Fitting a minibinder to a mussel fibrinogen-like domain

Here is the chemical problem. The site mixes greasy side chains with polar groups and exposed backbone, spread over loops and strands. A binder has to cover the greasy parts while replacing the hydrogen bonds that the polar parts would otherwise make with water. Our target is a fibrinogen C-terminal domain-containing protein from the blue mussel, Mytilus edulis.

Target sequence: MTEPTQPTDNVSTHRDCLAWKQSGSLTNGVYSISPDDKTILNVYCDMTTDGGGWVVFQRRSDGSENFFRDWQAYEDGFGTILGEFWIGNKYLHILTQVPTELRIDLEAWDGQKRYAKYSSFVIGDADSKYTLSVDGFGGNAGDGLAYHHGLKFSTHDQDNTQTSTTCAARNKGAWWYKACSHSSLNGEYLKTNGRADQNMGINWEKFKGDRYSLKGSSMMLRRKT

Starting binder: MMFVPLKKETPEEERLRRATNAIVSILQELAEEADGEEREELEKLAVRVYERFEAEMERRRRR

The binder has 63 residues, forming an N-terminal loop followed by two helices. Every structure and outcome here comes from computer prediction, and none has been checked by experiment. Each trial is built on the current lead and compared with it, beginning with the starting design.

Trial 1. We change glutamate 9 to serine in the binder's loop, and the ranking is essentially unchanged. Glu9 only skims the target's Asn10 to Thr13 stretch and Ser32, and serine keeps a faint touch on Val11. The negative charge appears dispensable, but the starting design remains the current lead.

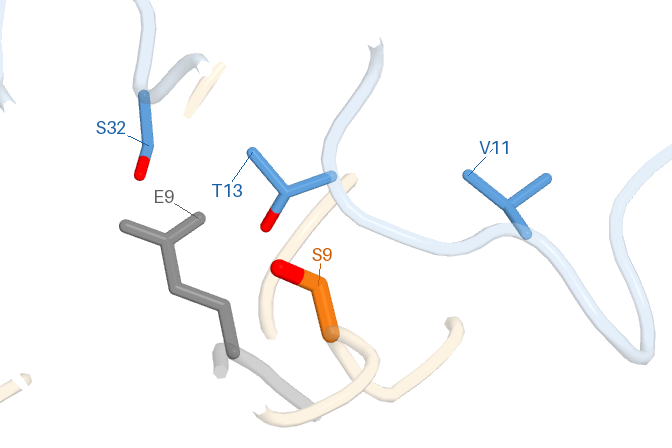
Glutamate 9 to serine near target Val11, Thr13 and Ser32, with the old side chain gray, the new one orange and target residues blue. Dashes in these pictures mark polar contacts in a single prediction; the text goes by what most predictions agree on, which may be fewer bonds.

Trial 2. Next come methionine 1 to leucine, methionine 2 to leucine and glutamine 28 to tryptophan. The variant ranks lower and cannot be placed reliably on the target. Both loop methionines only graze target Asn42, whereas Gln28, in the first helix, hydrogen-bonds to target Tyr44. Trading that amide for a bulky ring is a plausible cause, though it is not tested alone.

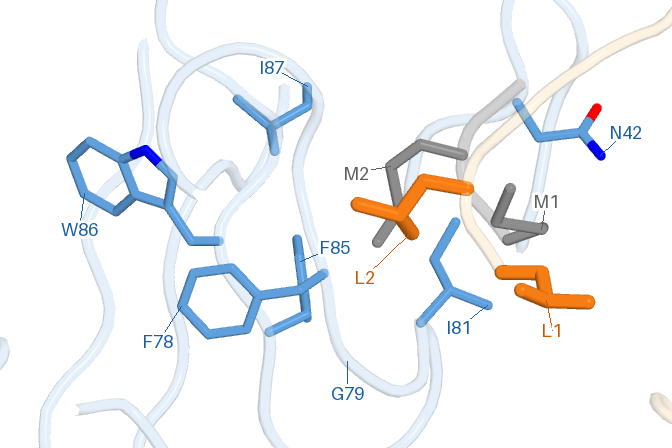
Methionines 1 and 2 to leucine, with target Asn42, Phe78, Ile81 and Phe85.

Trial 3. With methionine 1 to glutamate, serine 25 to glycine and tyrosine 50 to leucine, the predicted loss is large, and the binder's position becomes uncertain. Tyr50, in the second helix, lies against target Val30, Ile81 and Leu82 and hydrogen-bonds to Asn42. Leucine is greasy too, but shorter and without a hydroxyl. Binder Met1 and Ser25 make only marginal contact, so Tyr50 is the main suspect, although glycine could also loosen the first helix.

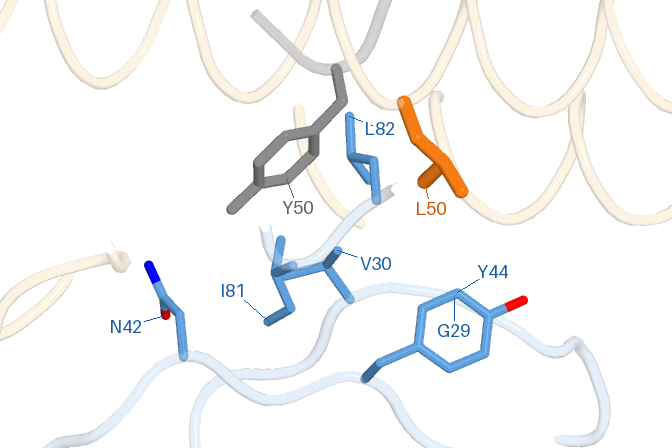
Tyrosine 50 to leucine among target Val30, Asn42, Ile81 and Leu82.

Trial 4. We combine phenylalanine 3 to valine, glutamate 9 to leucine and serine 25 to methionine. This is expected to be a much weaker binder, and no dependable arrangement emerges. All three original residues touch the target lightly, with the loop's Phe3 just reaching Tyr91, so their contacts do not explain a drop this large.

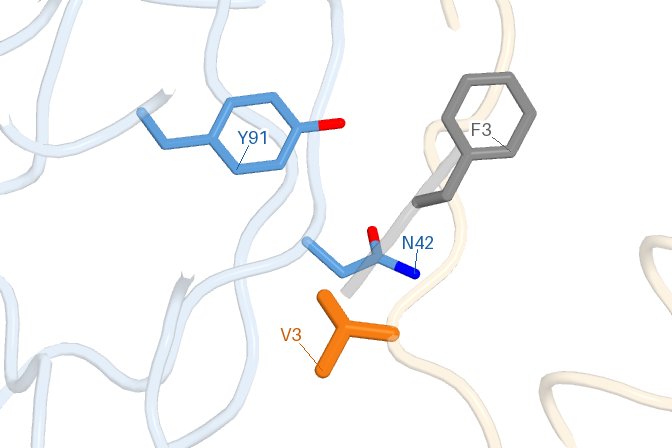
Phenylalanine 3 to valine, laid onto the earlier design's pose near target Asn42 and Tyr91.

Trial 5. Now take methionine 2 to arginine with arginine 17 to aspartate. The modelled interface deteriorates sharply, leaving no trustworthy placement. From the first helix, Arg17 hydrogen-bonds to the backbone of target Val30 and to Asn42, while resting against Tyr31. Aspartate has neither the reach nor the donor groups for that job, though the substitution at position 2 may contribute.

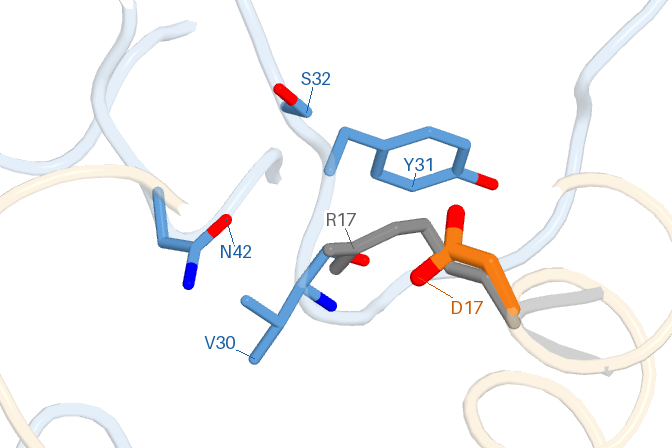
Arginine 17 to aspartate, laid onto the earlier design's pose beside target Val30, Tyr31 and Asn42.

Trial 6. Here the only substitution is arginine 17 to serine, and it ranks far lower. Again the binder finds no well-defined seat. This isolates the position: even a small, neutral replacement is costly, presumably because it cannot span the distance to the target's Val30 backbone and Asn42.

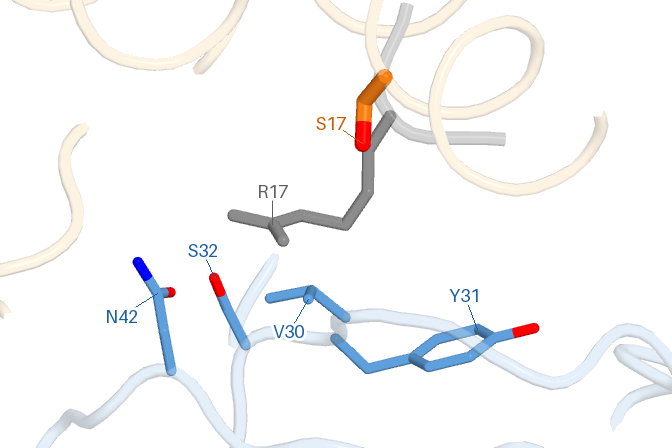
Arginine 17 to serine beside target Val30, Tyr31 and Asn42.

Trial 7. Methionine 2 to isoleucine and threonine 10 to leucine together give a predicted loss, with the complex poorly defined. These loop positions originally just brush target Asn42 and Asn10, respectively. Such light contacts offer no clear explanation, and we cannot separate the two effects.

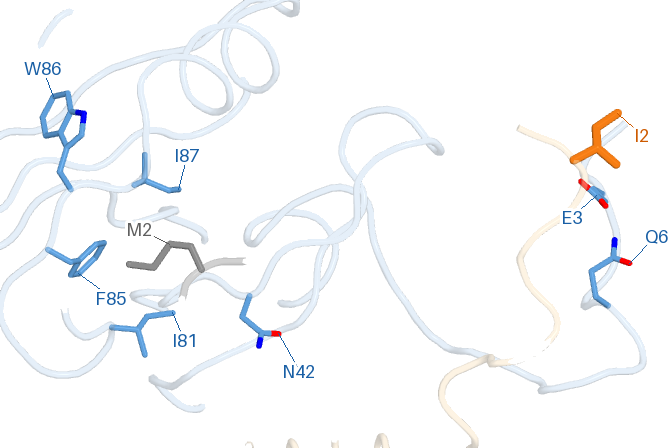
Methionine 2 to isoleucine, laid onto the earlier design's pose near target Asn42, Ile81, Phe85 and Trp86.

Trial 8. We try proline 11 to glycine at the start of the first helix, and the variant ranks about level. Proline's ring rests on target Asn10, while glycine makes a backbone-to-backbone hydrogen bond with Asp9. One contact may simply offset the other. We keep the starting design.

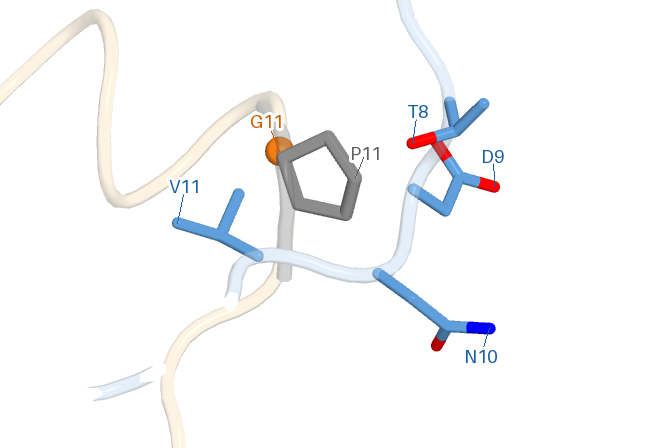
Proline 11 to glycine near target Asp9, Asn10 and Val11.

Trial 9. With valine 4 to lysine and proline 11 to arginine, the modelled interface improves. Val4 sits against target Ile40 and Asn42, whereas lysine only grazes Ile40, Leu41 and Tyr91. Position 11 shifts its contact from target Asn10 to Val11. Meanwhile, binder Phe3 gains contact with target Gly77 and Phe78, and binder Leu6 with Asn42. The loop seems to settle differently, though neither substitution can claim the credit alone. Both enter the current lead.

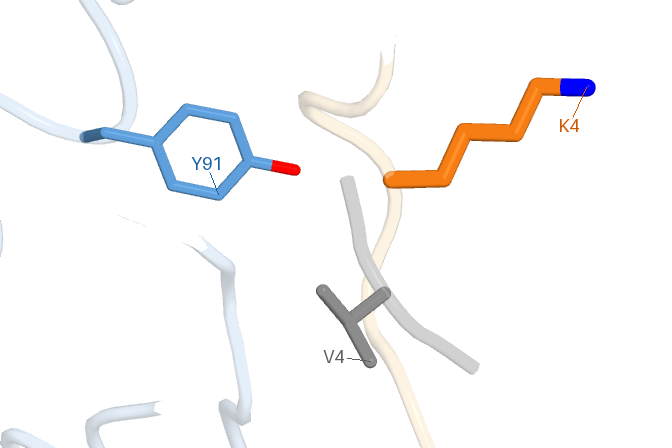
Valine 4 to lysine near target Tyr91, with the old binder laid onto the new pose.

Trial 10. Lysine 8 to histidine, paired with glutamine 28 to leucine, is expected to give a weaker binder. The loop's Lys8 lies along target Ile40, while the shorter histidine merely skims Val11 and Thr13. Leucine cannot keep Gln28's hydrogen bond to target Tyr44. Binder Phe3 also leaves Phe78, and binder Leu6 loses a backbone hydrogen bond with Ile40. Either substitution could be responsible.

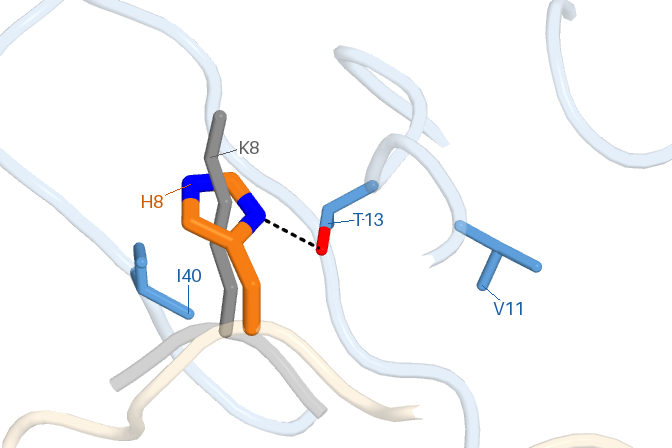
Lysine 8 to histidine near target Val11, Thr13 and Ile40.

Trial 11. We make arginine 17 to serine and alanine 22 to glycine, both in the first helix, and see a large predicted loss. Serine scarcely reaches target Val30, and arginine's hydrogen bonds and Tyr31 contact disappear. Position 22 grazes target Thr27 either way, and binder Asn21 gains contact with Val30. Given trial 6, losing the arginine is probably explanation enough.

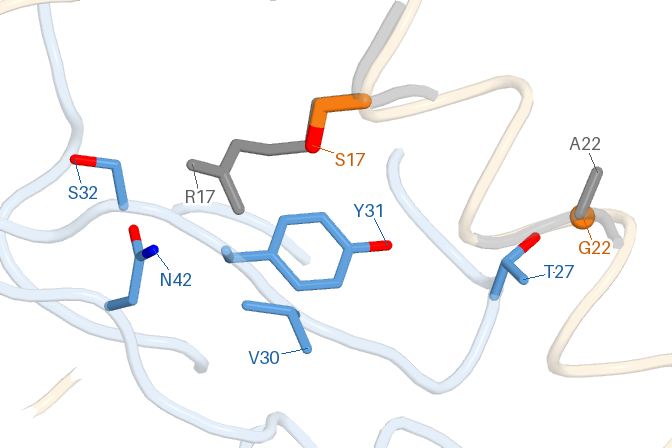
Arginine 17 to serine and alanine 22 to glycine, with target Thr27, Val30, Tyr31 and Asn42.

Trial 12. Arginine 18 to aspartate, one step along that helix, ranks lower. Arg18 has no persistent target contact, and aspartate only brushes the target's Ser25 and Tyr31. Binder Met2 gains contact with Phe85, but Arg17 loses its hydrogen bond to target Asn42, and the Phe3 backbone loses one to Tyr91. Perhaps the new negative charge disturbs the arginine next door.

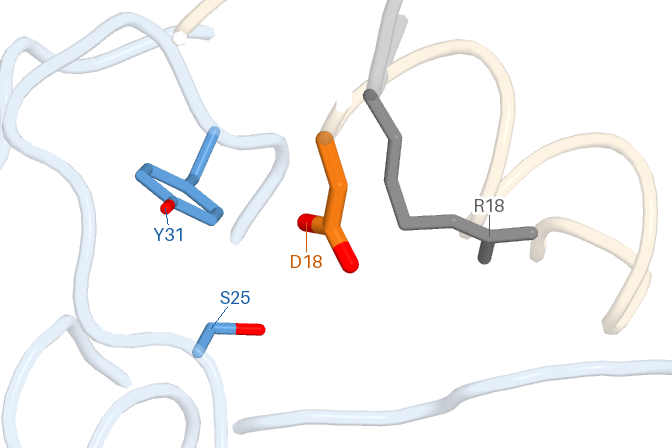
Arginine 18 to aspartate near target Ser25 and Tyr31.

Trial 13. With proline 5 to alanine and alanine 46 to leucine, the modelled interface deteriorates. Proline has no backbone NH and makes only glancing contact, while alanine lies against target Ile40 and forms a backbone hydrogen bond with it. Binder Phe3 gains Trp86 but loses its bond to Tyr91, and Leu6 gives up its Ile40 bond and Asn42 contact. Position 46, in the second helix, grazes target Leu82 as before. The loop trades contacts, and the cause of the decline stays unclear.

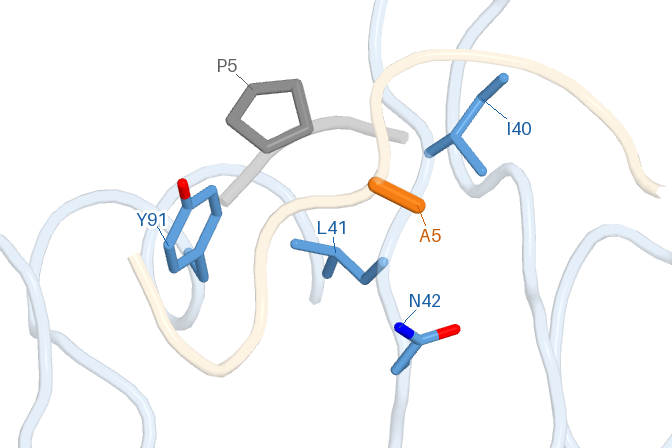
Proline 5 to alanine beside target Ile40, Leu41, Asn42 and Tyr91.

Trial 14. Proline 5 to valine, glutamate 40 to arginine and valine 47 to glutamine produce a predicted gain. Val5 makes the backbone bond with target Ile40 and also nestles against Ile40, Leu41 and Asn42. The Tyr91 bond and Leu6 contacts go, as with alanine, but binder Phe3 now pairs its backbone with Asn42 and meets Trp86, and Lys8 reaches target Thr13. Valine favors extended backbones, which may suit lying along this target strand. In the second helix, position 40 has no lasting contact, and position 47 stays against target Thr80. Their shares are unknown, and all three substitutions are carried forward.

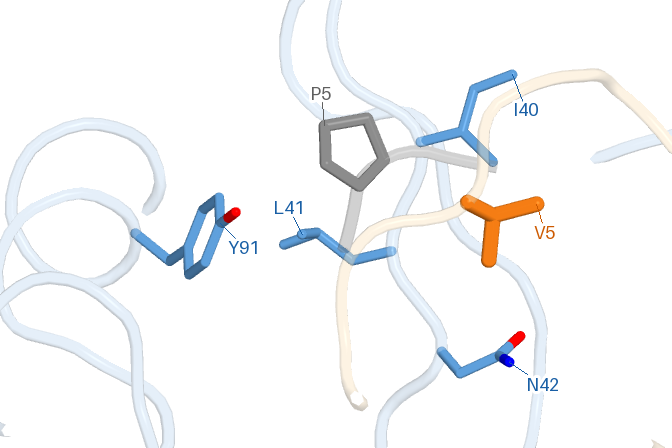
Proline 5 to valine beside target Ile40, Leu41, Asn42 and Tyr91.

Trial 15. We apply methionine 2 to isoleucine, lysine 4 to valine and valine 5 to proline, and the design ranks lower. Met2 by now covers target Phe78 through Ile81, while isoleucine meets Ile81 and Phe85. Positions 4 and 5 are left grazing Ile40, with the backbone bond there gone. Binder Phe3 loses its Asn42 bond and its contacts with Ile81 and Phe85. This fits proline interrupting the backbone pairing, though the other substitutions may matter too.

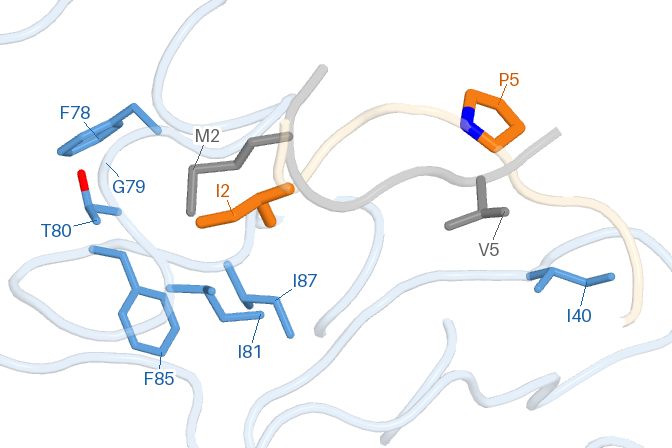
Methionine 2 to isoleucine and valine 5 to proline, with target Ile40, Phe78, Ile81 and Phe85.

Trial 16. Arginine 17 to leucine, asparagine 21 to valine and alanine 22 to tyrosine make the first helix greasier. We expect a far weaker binder, and its placement is unresolved. Arg17 and Asn21 both hydrogen-bond to the backbone of target Val30, which leucine and valine side chains cannot do. Tyrosine also adds bulk where alanine grazes target Thr27. The result fits a need for polar partners here, without isolating Asn21.

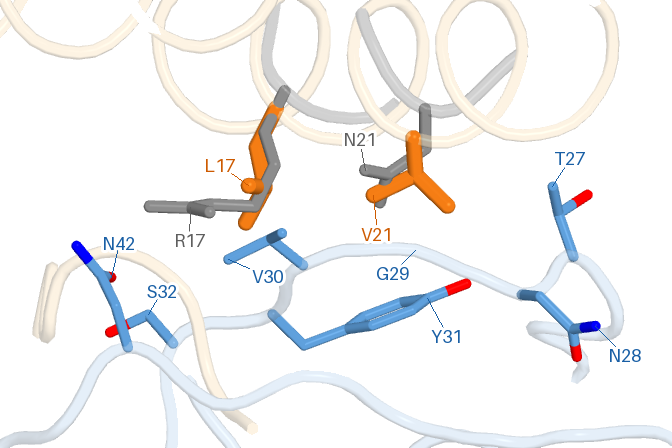
Arginine 17 to leucine and asparagine 21 to valine, laid onto the earlier design's pose near target Gly29, Val30, Tyr31 and Asn42.

Trial 17. Leucine 6 to serine, alone, ranks higher. Both loop residues only brush target Ile40, and binder Val5 actually loses contact with Leu41 and Asn42, so the contacts do not account for the gain. Possibly a small polar side chain suits a position where leucine buries so little. Ser6 joins the current lead.

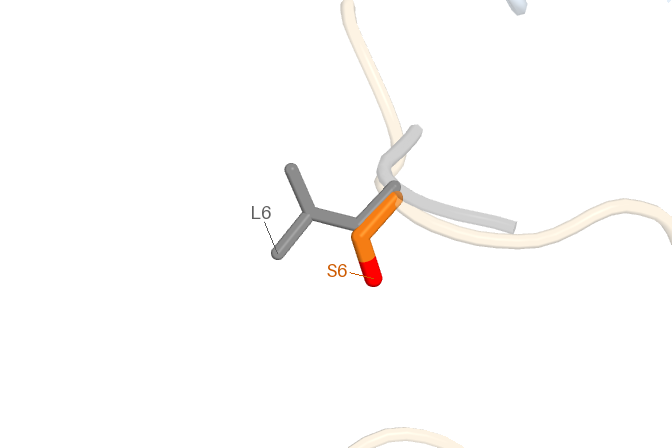
Leucine 6 to serine, with no target residue close enough to be drawn.

Trial 18. We change glutamate 9 to lysine, and the modelled interface deteriorates badly. Glutamate's light touches on target Asn10, Val11, Ser12 and Ser32 vanish. Along the loop, Phe3 leaves target Trp86, Val5 loses its backbone bond with Ile40, and Lys8 comes off Ile40. Serine is tolerated in trial 1, on an earlier design, so the trouble may be lysine's positive charge or length rather than the missing acid.

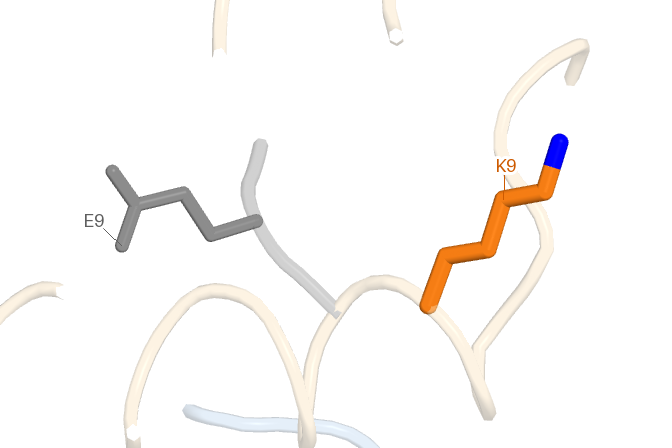
Glutamate 9 to lysine, with the old binder laid onto the new pose and no target residue close enough to be drawn.

The best design is therefore the one from trial 17. It carries valine 4 to lysine, proline 5 to valine, leucine 6 to serine, proline 11 to arginine, glutamate 40 to arginine and valine 47 to glutamine. It ranks far above the start, and its interface is predicted with confidence.

Final binder: MMFKVSKKETREEERLRRATNAIVSILQELAEEADGEERRELEKLAQRVYERFEAEMERRRRR

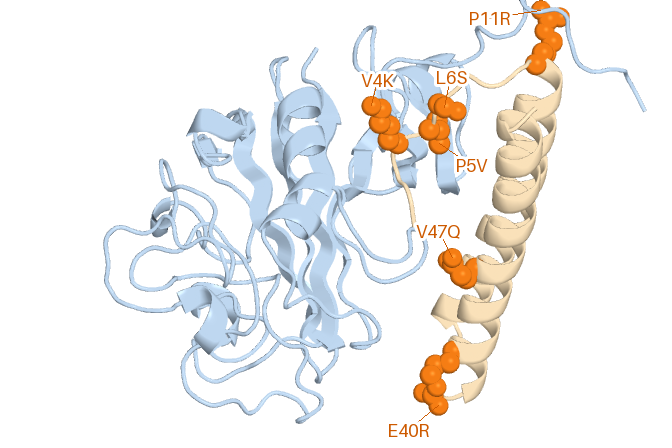
The whole final complex, with the target pale blue, the binder pale orange and side chains that differ from the start as orange spheres.

So what does this target want? Most clearly, the predictions favor arginine at binder position 17, a long hydrogen-bond donor that reaches the target's Val30 backbone and Asn42. With less direct evidence, they favor keeping the amides of Asn21 and Gln28 for the target's Val30 backbone and Tyr44, and Tyr50, whose ring covers Val30, Ile81 and Leu82 while it bonds to Asn42. Binder Glu14 against Trp20, Val24 against Leu82 and Glu54 bonding to Asn42 are present in both the starting and final models, but are never varied.

In the binder's loop, the predictions favor backbone pairing with target Asn42 and Ile40 through positions 3 and 5, with valine at 5. The aromatic ring of Phe3 sits among target Phe78, Ile81, Phe85, Trp86 and Ile87, the long side chain of Lys8 lies along Ile40, and serine is preferred to leucine at 6. They argue against short or greasy replacements for Arg17, aspartate at 18, lysine at 9 and, more tentatively, a return to proline at 5 or hydrophobic substitutes for the helices' hydrogen-bonding side chains.